Reading a minibinder interface with an EthD domain

The target is an EthD domain-containing protein from Pseudomonadota. Its site combines helical surfaces with neighbouring loops, and a 91-residue minibinder meets it with two helices.

Target sequence: MIKVIGLIKRRPDMTRQQFKDYWLNEHSKLERASLQKNPVQRIVVNFVEDNLVDEAPFDGMVEIYYASIEDMRHQWSSGHDGTMKADEANFCDPNFRIFFLAEEVEIGRKPIP

Starting binder: SVLDEEDFELLVKILKRNLQNVKESIDKLKNEKLSPEQRREIRRYVKKVLANALEYIKKYGVGEDDFDFEELDKVIKEYKKIAKEDEEKNQ

Predicted complex (target, then binder):
């Protein structure tokens, strides 16, 4: 599978809890609809819980999986992101949108007993 | 760029919510004690959301029957007034 990573900063004046609540209760409805009608295979959202070193300059990270690079490029080039992108203004900083294609390489794995 | 009826109705609903969020942000700029950095972040948010709303209205053919353009114009003018006042105060 091919993965796109999005780094998301919360809307000004929103707490991290409000940001998380909106994503899970409202924005997720659009994401579930996208899984049914677009070539998106999996969507995983990671919320920043605590900073282990310096403060992260974002509040969430989304992972979007596609079956192939062709599927990904078709979706990102088609411009059919209107409702999803518009909804971002309800919980995201529209001036902080970082999305990139990721090369995922597993370095190792501890065997599960 | 053409949305089906369900997606168009959803877009209009989202744009109305965006405008309400902008109005709340403007109210905070007018009525709350905010640091210069907080004001800058909120102004940048408001500016971008308004610009995006205008882009979506044009791109997807949102009409006067769908959205209150007079209210949008009023909000844009109010934002511009606040931004000018803040610039004069170096905030």

Nothing here has been assayed: every structure and every effect on binding is a model's prediction. Each mutant is built from and compared with the reference, the best design so far, and all substitutions are in the binder.

1. Is Asn18Arg better, worse or the same for binding? Worse, by prediction. Asn18, in helix 1, hydrogen-bonds to the backbone of target Ala86. The mutant cannot be placed reliably, perhaps because arginine is too long for a spot so near the target's main chain.

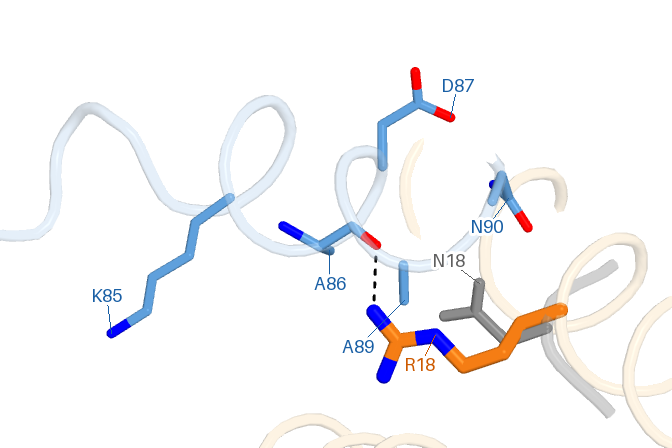
Asn18Arg near target Ala86 and Asn90, with the old side chain gray, the new one orange and target residues blue. The close-ups each come from a single predicted structure, whose polar contacts are dashed; some don't hold up in repeat predictions, and the text doesn't count them.

2. What does Asp7Ser + Asn21Asp + Tyr45Phe + Tyr56Lys do to complex formation? It is predicted to be strongly disfavoured, with no dependable binding geometry. The original residues engage target Lys37 (from Asp7), Arg11 and Asn90 (from Asn21), the Arg11, Pro12 and Pro94 patch (from Tyr45), and Lys85 and Ala86 (from Tyr56). No one substitution can be blamed.

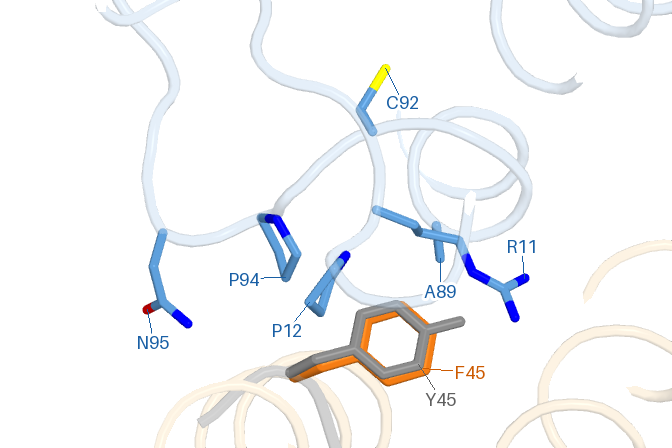
Tyr45Phe beside target Arg11, Pro12, Ala89 and Pro94.

3. Before ordering Asp7Glu, should we expect it to hurt binding? No, it is essentially neutral in the model. Asp7, early in helix 1, forms a salt bridge with target Lys37, whereas glutamate only grazes target Lys37 and Thr83. The bridge seems dispensable here.

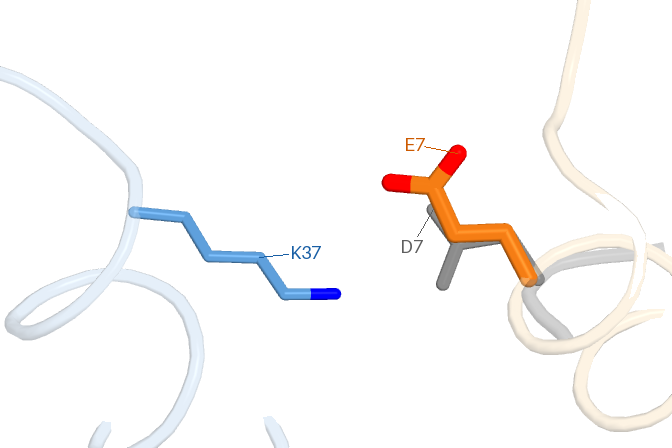
Asp7Glu with target Lys37.

4. Does Lys59Asn make the binder bind better? No, predicted binding stays about the same. Lys59, in helix 2, only brushes target Gly79, and asparagine finds no lasting partner, suggesting a peripheral position. The starting design remains the reference.

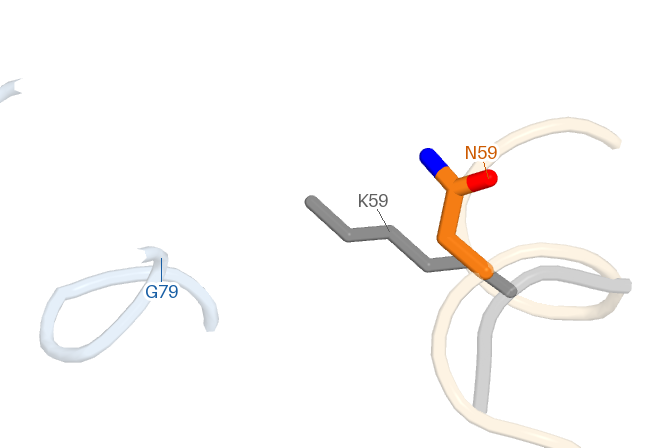
Lys59Asn with target Gly79.

5. Could Tyr45Glu cost the binder some grip? Yes, the predicted grip loosens greatly, and the mutant's placement becomes uncertain. Tyr45, in helix 2, lies against target Arg11, Pro12 and Pro94 and hydrogen-bonds to the backbone of target Ala89. A carboxylate is probably a poor cover for nonpolar proline rings.

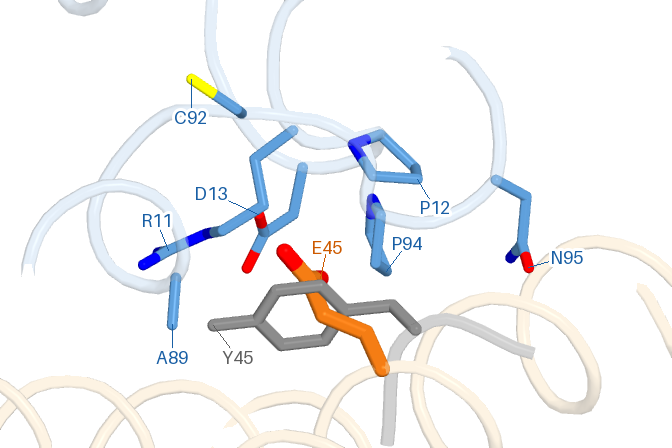
Tyr45Glu among target Arg11, Pro12, Ala89 and Pro94.

6. Does Leu10Ile compromise binding? It doesn't; it is predicted to strengthen it. This helix 1 side chain trades contact with target Leu30 for contact with target Thr83. Isoleucine is equally hydrophobic but branches nearer the backbone, a shape that may fit better. This mutant becomes the reference.

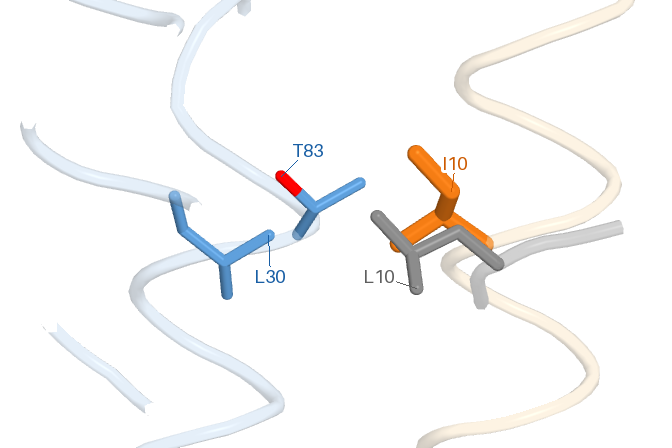
Leu10Ile with target Leu30 and Thr83.

7. Is Lys48Glu better, worse or the same? Worse, the model says. In helix 2, Lys48 rests against target Pro94 and Asn95, while glutamate keeps only the proline. Binder Tyr60 also loses a hydrogen bond to the backbone of target Gly79. The shorter reach or reversed charge may be responsible.

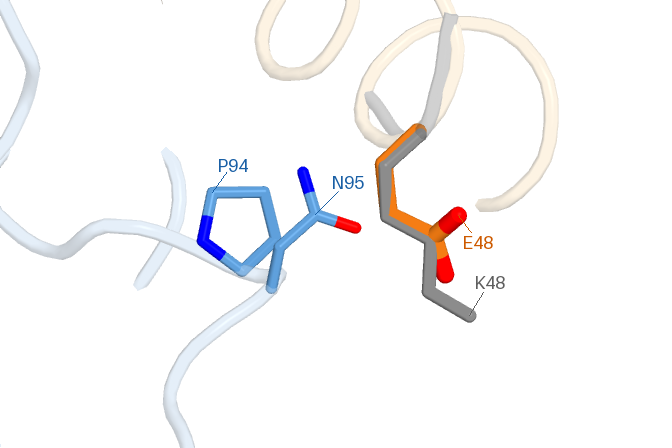
Lys48Glu with target Pro94 and Asn95.

8. How does Asp7Glu + Asn18Arg + Pro36Lys + Ala53Ile affect complex formation? It is predicted to be heavily disfavoured, and no trustworthy arrangement emerges. Pro36 and Ala53, in helix 2, have no regular target contact in the reference. Arg18 is a suspect, having fared worse alone, but the others may contribute.

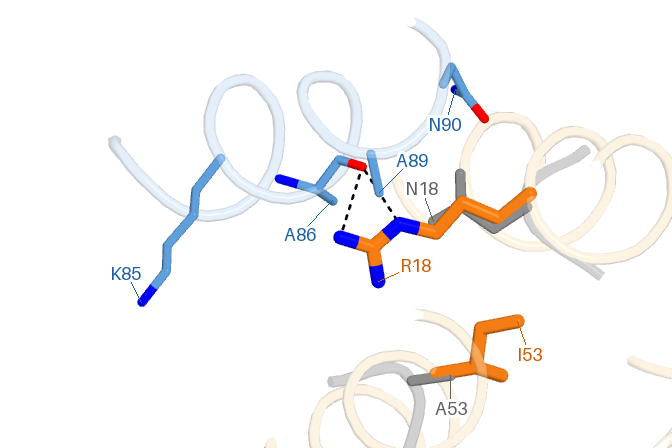
Asn18Arg + Ala53Ile near target Lys85, Ala86, Ala89 and Asn90.

9. Would ordering Lys28Arg + Glu41Met + Arg44Met + Tyr60Lys mean giving up binding? Yes, predicted binding suffers badly. Arg28 keeps the salt bridge to target Asp13, and the methionines keep the contacts with target Pro12 and Asn95. Lys60, however, loses the tyrosine's hold on target Gly79 and Gly82, and the binder shifts. That is the most visible loss, though not an isolated cause.

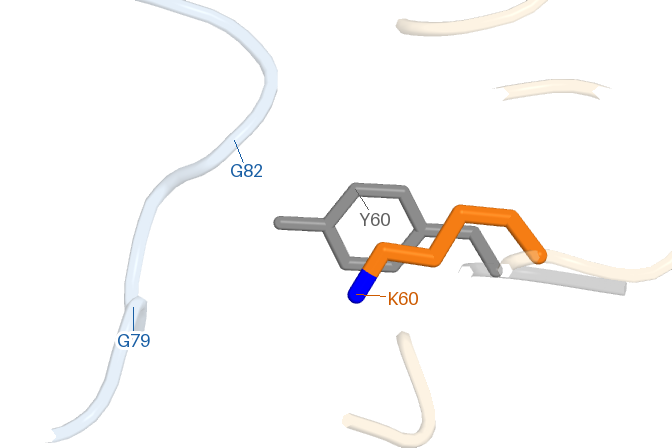
Tyr60Lys with target Gly79 and Gly82.

10. Does Ile14Asn improve binding? No, it is predicted to bind worse. Ile14, in helix 1, sits against target Thr83, Ala86 and Asp87. Asparagine gives up the threonine and hydrogen-bonds to target Asn90, which apparently does not repay the loss of a branched hydrophobic side chain.

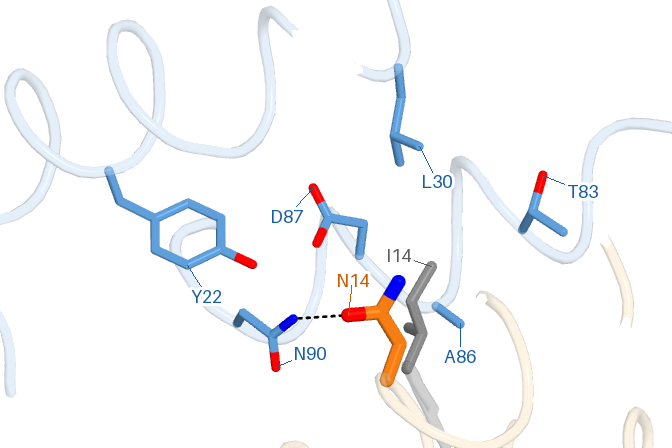
Ile14Asn with target Thr83, Ala86, Asp87 and Asn90.

11. Could Leu11Ile + Ile14Met + Lys28Asn + Glu41Lys weaken the grip? Yes, the modelled grip loosens. Ile11 meets target Gly82 and Thr83 more fully than leucine does, but Met14 lets go of that threonine. Asn28 forfeits the salt bridge to target Asp13, and Lys41 only skims target Pro12. Their separate costs are unknown.

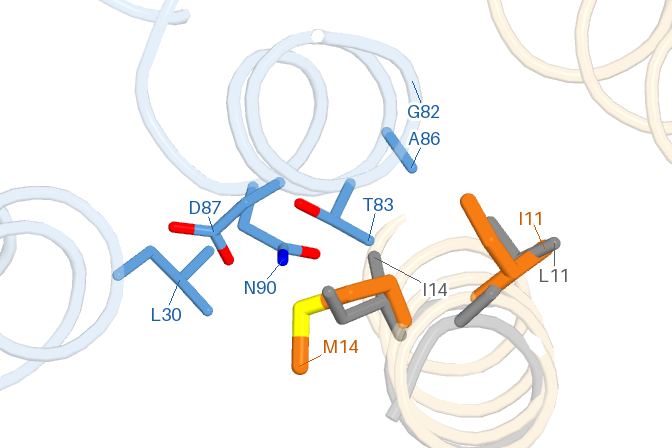
Ile14Met + Leu11Ile with target Gly82, Thr83, Ala86 and Asp87.

12. Does Asp7Glu compromise binding now that Ile10 is present? No, predicted binding is intact and about the same. This time glutamate keeps the salt bridge to target Lys37. Either acid seems to serve, and the reference keeps Asp7.

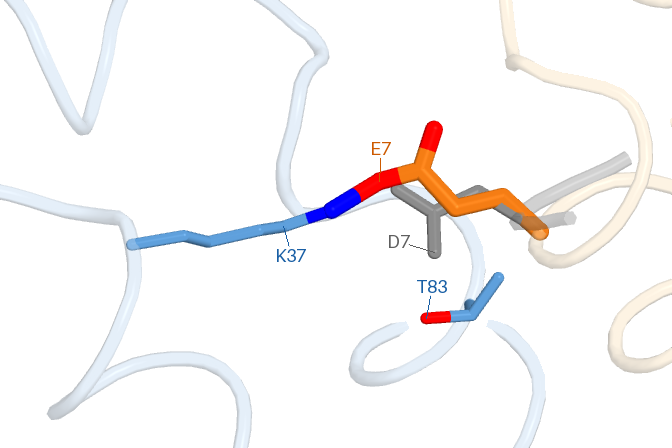
Asp7Glu with target Lys37 and Thr83.

13. Is Asn18Ser better, worse or the same? Better, by prediction. The hydrogen bond to the backbone of target Ala86 gives way to bonds from serine's backbone and side chain to target Asn90. Together with the arginine result, this suggests a tight spot suited to a small polar residue. The gain comes although binder Lys48 leaves target Asn95 and binder Tyr60 loses its bond to target Gly79. Ser18 joins Ile10 in the reference.

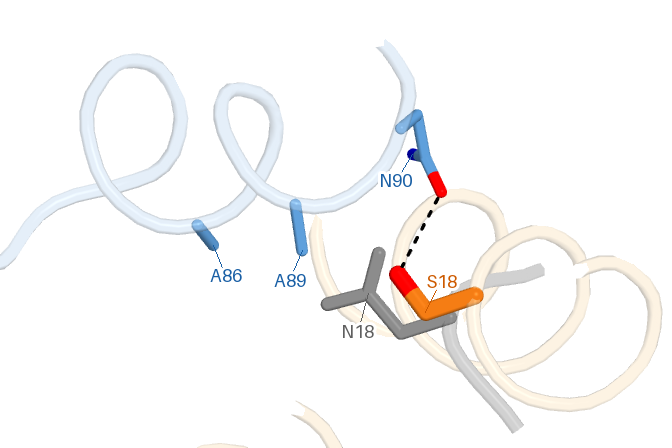
Asn18Ser with target Ala86, Ala89 and Asn90.

14. What does Val22Gln + Gln38Lys + Tyr45Met + Ala53Ile do to complex formation? It is predicted to be favoured. Met45 still covers target Arg11, Pro12 and Pro94, without tyrosine's bond to target Ala89. Lys38, in helix 2, gains a hydrogen bond to the backbone of target Pro12. Gln22 lightly meets target Arg11, whose hydrogen-bond partner switches from binder Asn21 to Ser25, and Ile53 stays clear of the target. The credit belongs to the set, and all four enter the reference.

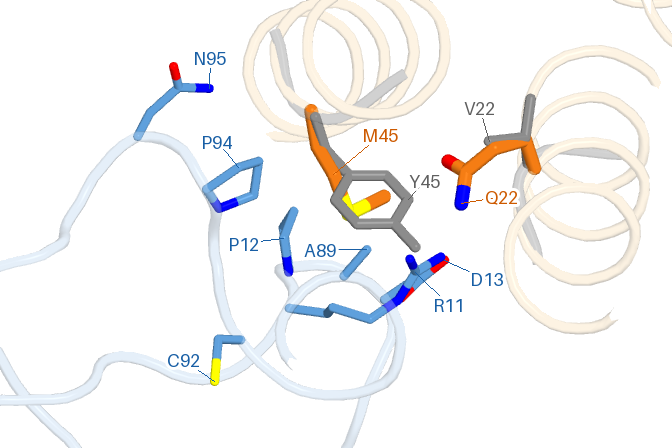
Tyr45Met + Val22Gln with target Arg11, Pro12, Ala89 and Pro94.

15. Before ordering Ile14Tyr + Arg17Thr + Met45Glu + Tyr56Leu, should we expect harm? Yes, predicted binding suffers severely, and the model cannot settle on a complex. Arg17, in helix 1, bonds to target Tyr22 and Glu26, partners threonine probably cannot reach. Ile14 and Tyr56 both contact target Ala86, and Glu45 has already fared badly alone, so several causes are plausible.

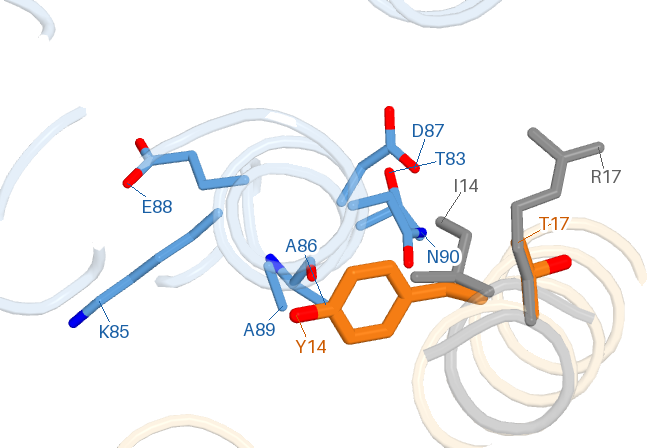
Ile14Tyr + Arg17Thr, laid onto the earlier design's pose, near target Thr83, Ala86, Asp87 and Asn90.

16. Does Met45Phe make the binder bind better? No, it is predicted to bind far worse. The ring contacts the same target Arg11, Pro12 and Pro94, so local contacts do not explain the drop. Elsewhere, binder Ser25 and Arg44 lose hydrogen bonds to target Arg11 and Asn95, and binder Glu41 nears the like-charged target Asp93. A rigid ring without tyrosine's hydroxyl may seat less well than flexible methionine.

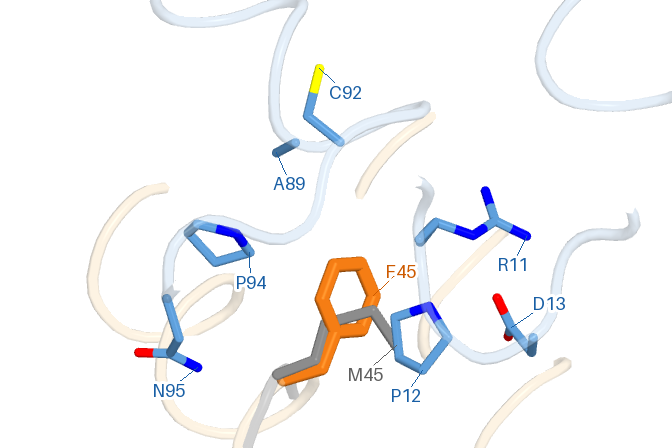
Met45Phe with target Arg11, Pro12, Pro94 and Asn95.

The best design is mutant 14, carrying Leu10Ile + Asn18Ser + Val22Gln + Gln38Lys + Tyr45Met + Ala53Ile. It is predicted to bind far better than the start, with a confidently modelled interface.

Final binder: SVLDEEDFEILVKILKRSLQNQKESIDKLKNEKLSPEKRREIRRMVKKVLANILEYIKKYGVGEDDFDFEELDKVIKEYKKIAKEDEEKNQ

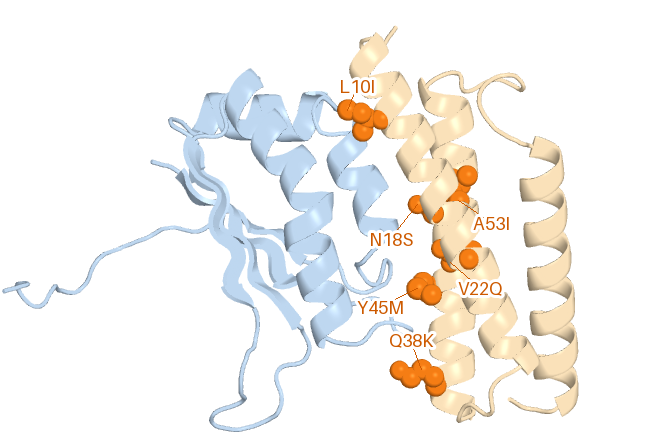
The final complex, with the target pale blue, the binder pale orange and side chains that differ from the start as orange spheres.

What does this target want? Along its helical surface, the predictions favour branched hydrophobic residues at binder positions 10 and 14, against target Thr83 and Ala86, and a small polar residue at 18, bonding to target Asn90. At the loops they favour methionine over phenylalanine at 45, covering target Pro12 and Pro94, and lysine over glutamate at 48.

The best model also uses binder Arg17 against target Tyr22 and Glu26, Asn21 against target Asn90, Ser25 and Lys28 against target Asp13, Lys38 against target Pro12, and Tyr56 against target Ala86, though none is tested alone. Binder position 7 accepts either acid. The predictions argue against arginine at 18, asparagine at 14 and, most strongly, glutamate or phenylalanine at 45.